# Reading a nanobody interface through its mutants

The target is a fungal protein containing a ribosomal protein/NADH dehydrogenase domain, and the binder is a 119-residue nanobody.

Target sequence: MSWKSLLSKNIKELRIQLSPAQTSAPGSNGIRDFILSNYKSIKAANPHLPVLIREAPGTEARAIARYAFGAERIISLENLTAAQVETQFKLLAETKPSSSEL

Starting nanobody: QLQLVESGGGLVQPGGSLRLSCEASGFAVRTNVVYWYRQAPGKQRELVAFITGEGFANYADSVKGRFTISRDNAKNTVYLQMNSLRPEDTAIYYCAKDEIVGDELVQYWGKGTPVTVSS

The target site combines a helical surface from Arg32 to Ala44, a loop bearing Pro47 and His48, and strand residues Leu18 and Val51 to Glu55. Numbering is sequential along each chain, with no antibody scheme.

All structures and outcomes are computed rather than measured, with effects drawn from comparing predicted interfaces. Mutations are always in the binder, and each mutant is built on and compared with the baseline, the best design so far.

## 1. Glu54Val

Glu54 in CDR2 lies along target Leu52, Ile53 and Arg54 and hydrogen-bonds to the Ile53 backbone. When Glu54Val is applied, predicted binding weakens sharply. No reliable pose emerges; a short, nonpolar valine probably suits this strand's polar backbone poorly.

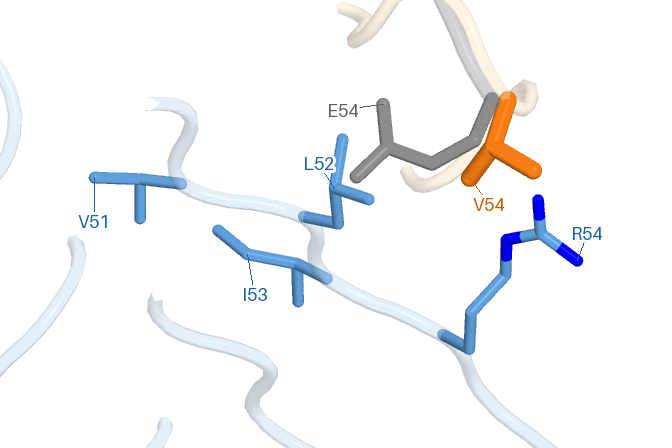
Glu54Val is overlaid on the baseline pose by target Val51 to Arg54, with the old side chain gray, the new one orange and target residues blue. The close-ups each come from a single predicted structure, whose polar contacts are dashed; a bond that most other predictions lack is treated as absent in the text.

## 2. Phe50Leu

Phe50 in CDR2 rests against target Leu36 and Tyr39. Grafting Phe50Leu onto the baseline greatly loosens its modelled grip. The binder's placement becomes uncertain, perhaps because leucine cannot replace the ring's broad surface.

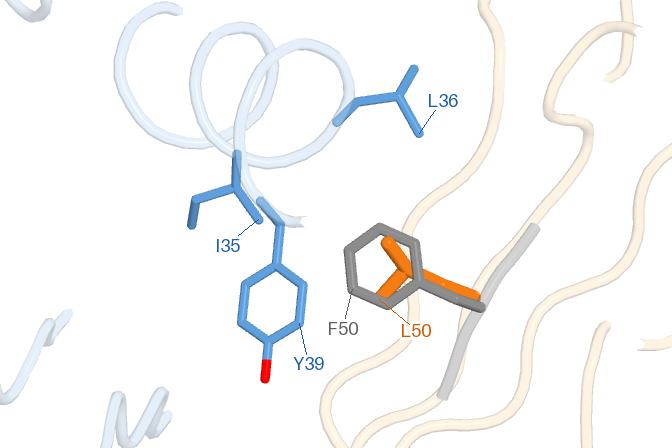
Phe50Leu is shown with target Ile35, Leu36 and Tyr39.

## 3. Glu54Ile

Isoleucine now replaces the glutamate bonded to the backbone of target Ile53. It seems that Glu54Ile is highly unfavorable to predicted binding. The pose is unresolved, and being larger than valine apparently does not compensate for lost polarity.

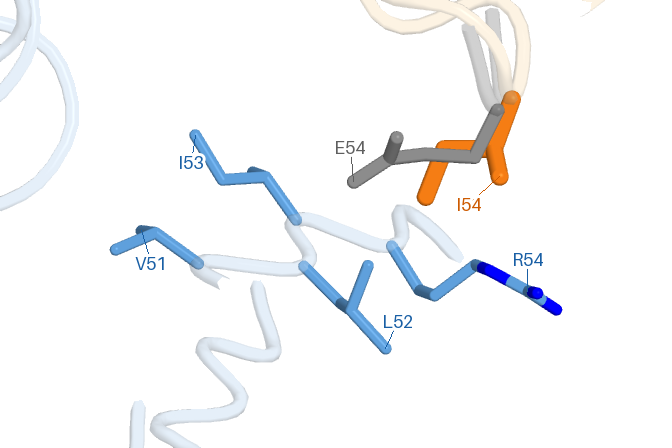
Glu54Ile is overlaid on the baseline pose by target Val51 to Arg54.

## 4. Val33Ile

Val33 in CDR1 touches target Tyr39. With Val33Ile, contact with the target is expected to weaken. No dependable contacts can be read, but room beside the tyrosine may be too limited for another carbon.

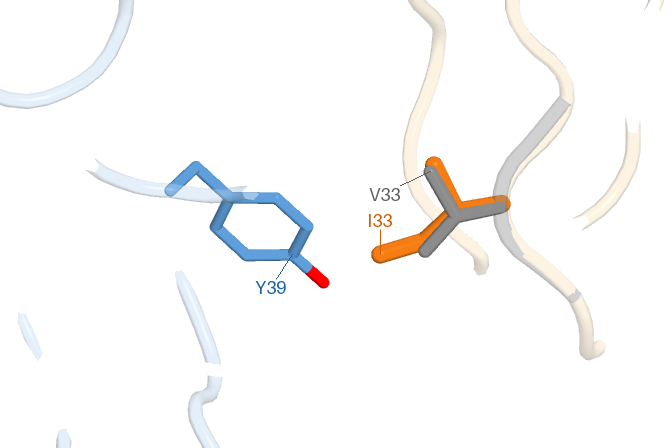
Val33Ile is overlaid on the baseline pose by target Tyr39.

## 5. Leu105Asp

Leu105 in CDR3 leans on target Lys43 and Ala44. Adding Leu105Asp loosens the baseline's predicted grip severely and leaves no trustworthy pose. Despite the nearby lysine, burying a charge against alanine is probably costly.

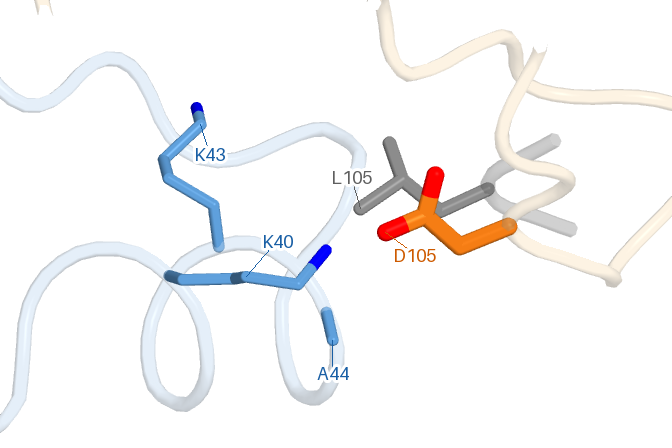
Leu105Asp is shown with target Lys40, Lys43 and Ala44.

## 6. Ile100Pro

Ile100 in CDR3 meets target Pro47. Ile100Pro appears favorable to computed binding and joins the baseline.

Proline touches both Pro47 and His48 of the target. Binder Leu105 also reaches Pro47, while binder Gln107 draws back from target Lys40. Because proline restricts the backbone, it may hold CDR3 in a shape that matches the target loop.

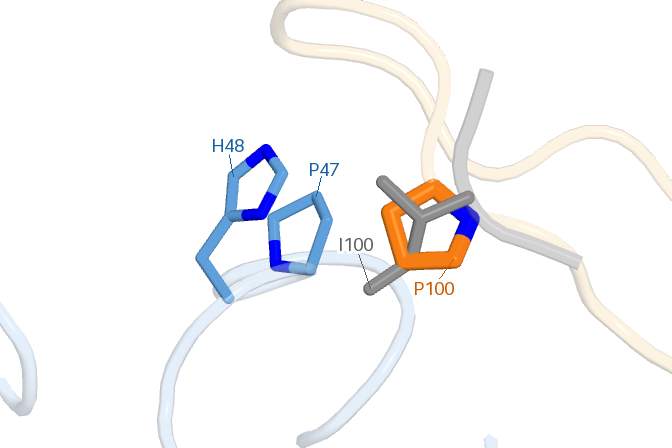
Ile100Pro is shown with target Pro47 and His48.

## 7. Phe56Leu + Pro100Thr + Glu104Asp

Phe56 in CDR2 nestles among target Leu18, Ile35, Ile53 and Glu55. In CDR3, Pro100 meets target Pro47 and His48, and Glu104 grazes Pro47. When all three change, predicted binding weakens greatly.

The complex has no convincing arrangement. An underfilled hydrophobic patch or a looser CDR3 could be responsible, but the effects cannot be separated.

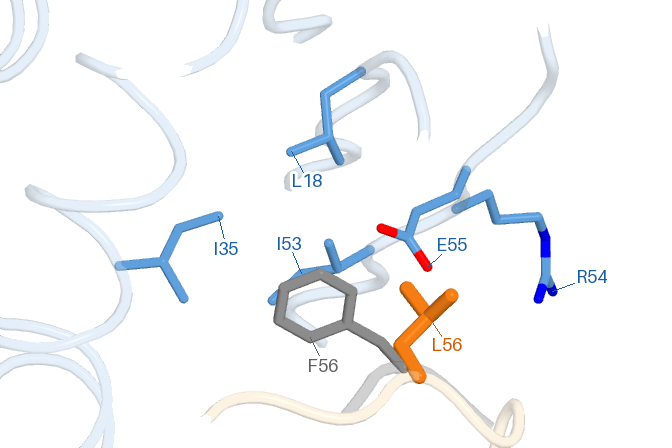
Phe56Leu is overlaid on the baseline pose by target Leu18, Ile35 and Ile53 to Glu55.

## 8. Glu54Ile

This mutation recurs with Pro100 in place, where binder Glu54 still lines target Leu52 to Arg54. Grafting it in greatly loosens the modelled grip. The pose is again uncertain, suggesting that the altered CDR3 cannot stand in for the strand contact.

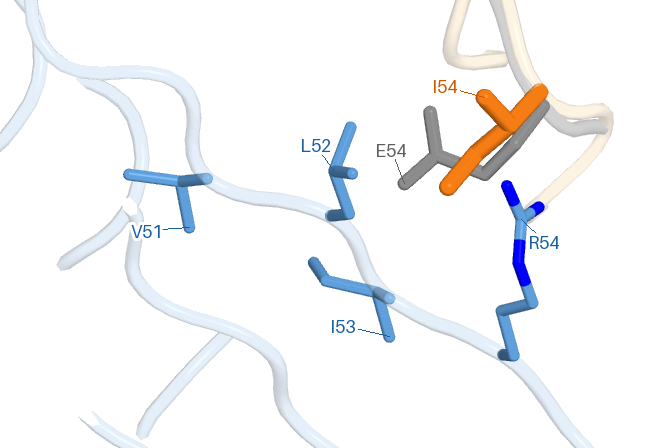
Glu54Ile is overlaid on the baseline pose by target Val51 to Arg54.

## 9. Tyr35Val + Asp98Trp + Gln107Trp

All three positions face target Lys40: Tyr35 in CDR1 presses against it, while in CDR3 Asp98 forms a salt bridge and Gln107 brushes it. The combination seems strongly unfavorable to predicted binding.

No clear pose results. Removing the lysine's charge partner and adding bulky rings plausibly disrupts this region, though no single mutation can be blamed.

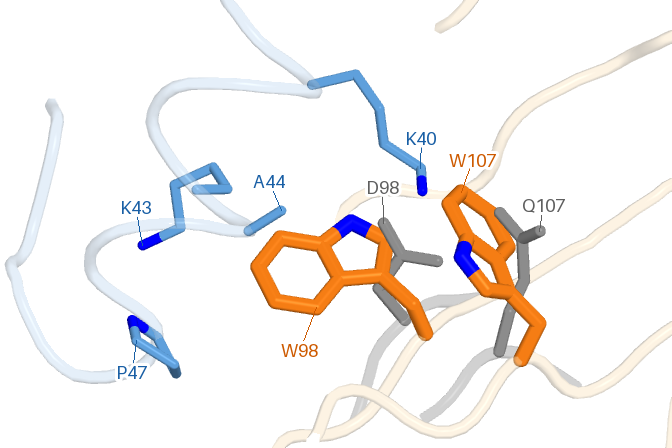
Asp98Trp + Gln107Trp is overlaid on the baseline pose by target Lys40, Lys43, Ala44 and Pro47.

## 10. Val33Thr

Val33 offers target Tyr39 only a nonpolar contact. When Val33Thr is applied, modelled binding strengthens, and the mutation is kept.

Threonine preserves the packing and adds a hydrogen bond to Tyr39, which binder Tyr35 now touches too. The likely advantage is a hydroxyl group delivered in nearly the same shape as valine.

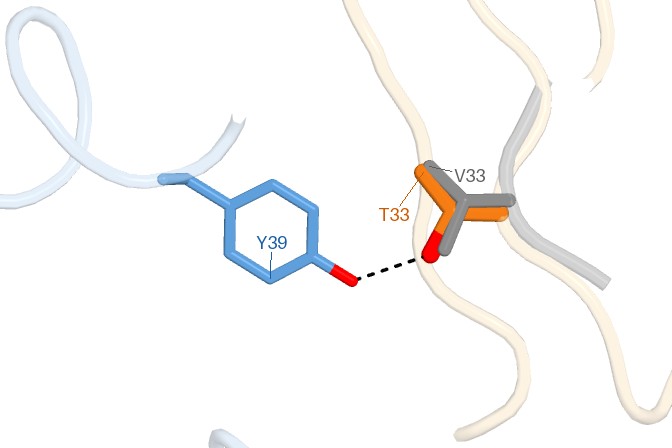
Val33Thr is shown with target Tyr39.

## 11. Leu105Ile

Leu105 now spans target Lys43, Ala44 and Pro47. Grafting in Leu105Ile leaves the predicted grip about unchanged, so leucine stays. Isoleucine retains Ala44 and Pro47 but gives up Lys43, suggesting that this contact contributes little.

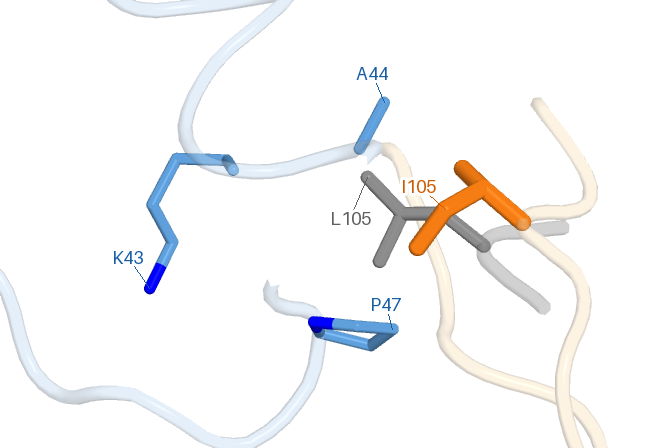
Leu105Ile is shown with target Lys43, Ala44 and Pro47.

## 12. Thr52Ile

Thr52 in CDR2 sits against target Tyr39. Thr52Ile appears very unfavorable to computed binding.

Isoleucine keeps Tyr39 and reaches target Ile53, and some packing is gained elsewhere. However, binder Glu54 loses its hydrogen bond and its packing against target Ile53 and Arg54. The larger side chain probably displaces a more valuable neighbor.

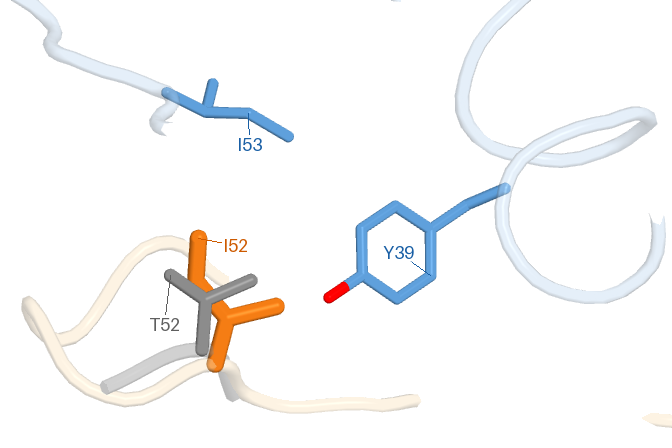
Thr52Ile is shown with target Tyr39 and Ile53.

## 13. Gln107Leu

Gln107 only skims target Lys40. With Gln107Leu, contact with the target is predicted to weaken.

Leucine settles against Lys40, and binder Asp98 switches its salt bridge from that lysine to target Lys43. Lys40 thus trades a charge partner for a hydrophobic one, probably a poor exchange.

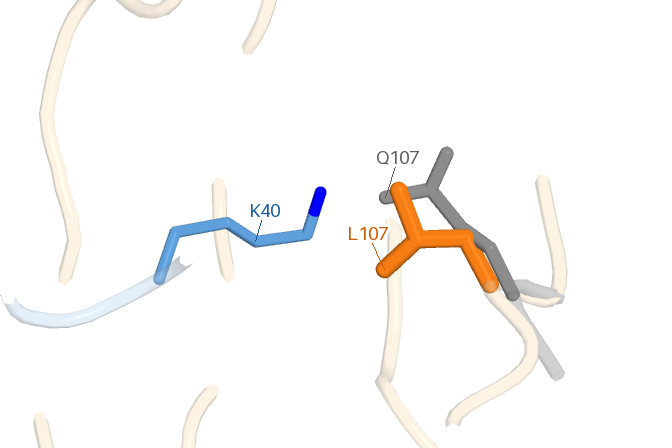
Gln107Leu is shown with target Lys40.

## 14. Gln107Glu

The same glutamine at the edge of target Lys40 becomes glutamate. Grafting Gln107Glu onto the baseline improves its predicted grip, and the mutation is carried forward.

Glu107 joins Asp98 in salt-bridging the lysine, which binder framework residue Tyr37 now also contacts. This attraction seems to outweigh binder Asp61 approaching the like-charged target Asp33.

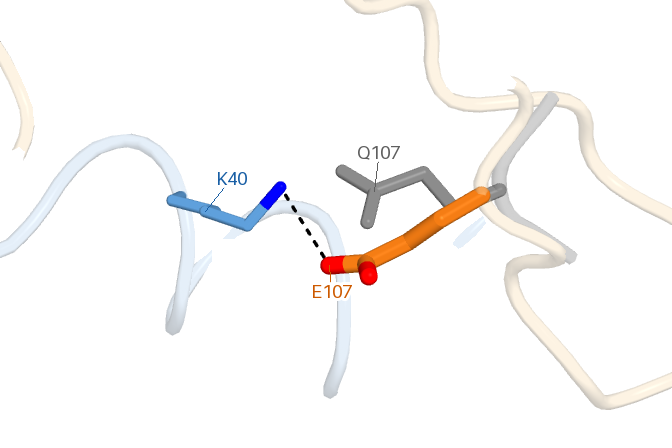
Gln107Glu is shown with target Lys40.

## 15. Thr33Leu + Asn58Arg + Asp98Ser

Thr33 hydrogen-bonds to target Tyr39, and Asp98 pairs with target Lys40. Asn58 in CDR2 touches target Leu36 and bonds to the backbone of target Arg32. Together the mutations seem highly unfavorable to modelled binding.

The binder cannot be placed reliably. Three polar interactions are at risk at once, so the cause remains ambiguous.

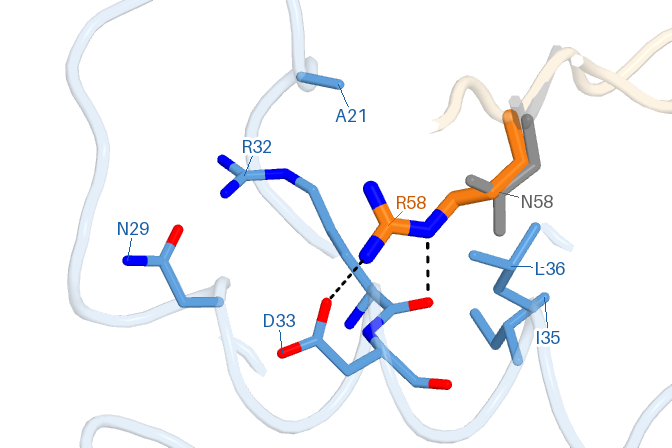
Asn58Arg is shown with target residues including Arg32, Asp33, Ile35 and Leu36.

## 16. Glu54Ile + Asp98Thr + Pro100Ile

Binder Glu54, Asp98 and Pro100 engage the target's strand, Lys40 and Pro47, respectively. When all are replaced, expected binding falls steeply, with no credible pose. Glu54Ile was very damaging alone and may suffice, so this says little about position 98.

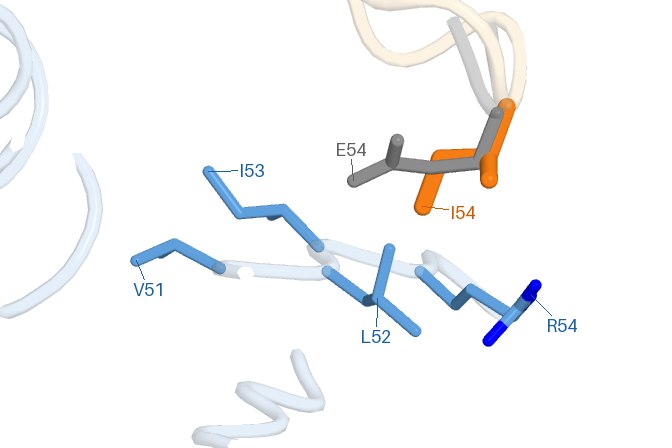
Glu54Ile is overlaid on the baseline pose by target Val51 to Arg54.

## 17. Asn58Leu + Glu104Arg + Leu105Thr

Asn58 contacts target Leu36 and the Arg32 backbone, Glu104 grazes target Pro47, and Leu105 covers target Lys43, Ala44 and Pro47. Grafting in the trio improves the computed grip, making this mutant the baseline.

Leu58 trades a hydrogen bond for packing across target Arg32, Ile35 and Leu36. Thr105 touches target Ala44 and hydrogen-bonds to its backbone, while Arg104 remains peripheral. Binder Asp61 also moves clear of target Asp33. Better fit along the helical surface is plausible, but the credit belongs to the set.

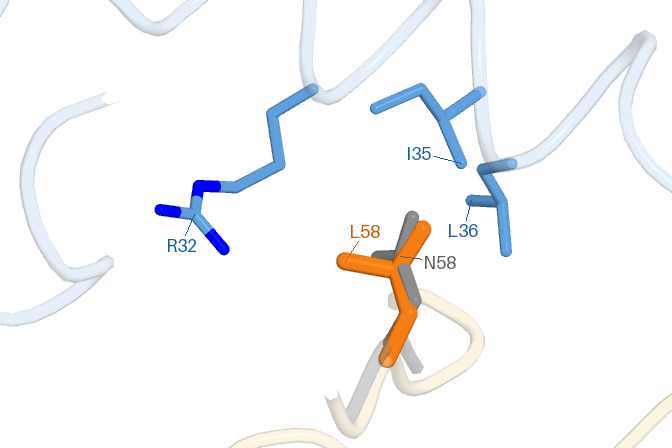
Asn58Leu is shown with target Arg32, Ile35 and Leu36.

## 18. Phe56Asn

Phe56 still lies among target Leu18, Ile35, Ile53 and Glu55. Phe56Asn seems strongly unfavorable to predicted binding.

Of these partners, asparagine keeps only Ile53, bonding to its backbone. The pose shifts, and binder Glu54 loses its own hold on Ile53. A small polar group evidently cannot replace the ring on this largely hydrophobic patch.

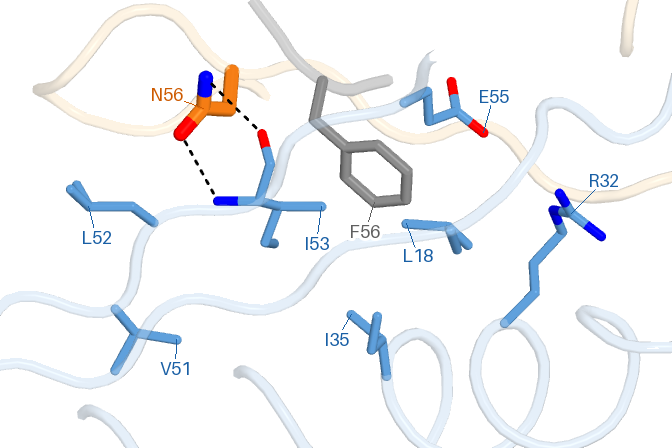
Phe56Asn is shown with target residues including Leu18, Ile35, Ile53 and Glu55.

## What the predictions favor

The best design is mutant 17, predicted to bind far better than the start. It carries Val33Thr + Asn58Leu + Ile100Pro + Glu104Arg + Leu105Thr + Gln107Glu.

Final nanobody: QLQLVESGGGLVQPGGSLRLSCEASGFAVRTNTVYWYRQAPGKQRELVAFITGEGFALYADSVKGRFTISRDNAKNTVYLQMNSLRPEDTAIYYCAKDEPVGDRTVEYWGKGTPVTVSS

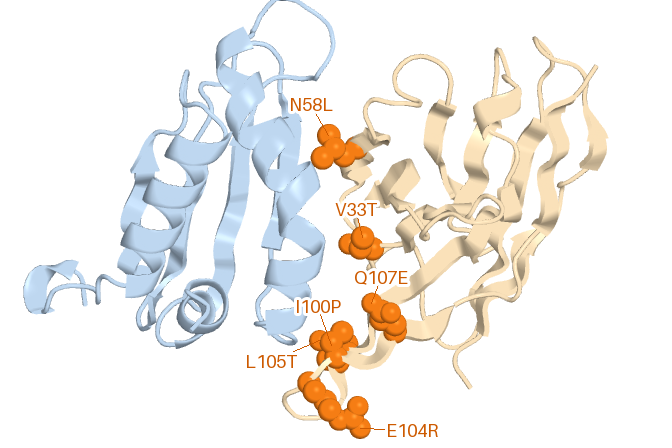
The final complex has the target in pale blue and the binder in pale orange, with side chains that differ from the start as orange spheres.

In the binder's CDR2, the predictions favor Glu54 against the target strand and Phe56 on the adjoining hydrophobic patch. Around target Tyr39, they favor aromatic Phe50 and compact threonines at 33 and 52. Target Lys40 is best served by acidic Asp98 and Glu107, flanked by binder Tyr35 and Tyr37, and the target loop by Pro100. Hydrophobic Leu58 and hydrogen-bonding Thr105 are supported only as a group with Arg104.

The changes to avoid are branched hydrophobic residues at 54, extra bulk at 33 or 52, loss of the rings at 50 or 56, aspartate at 105 and leucine at 107. In these models, added packing seems a poor bargain when it costs the hydrogen bond to the target strand or the charge pairing with target Lys40.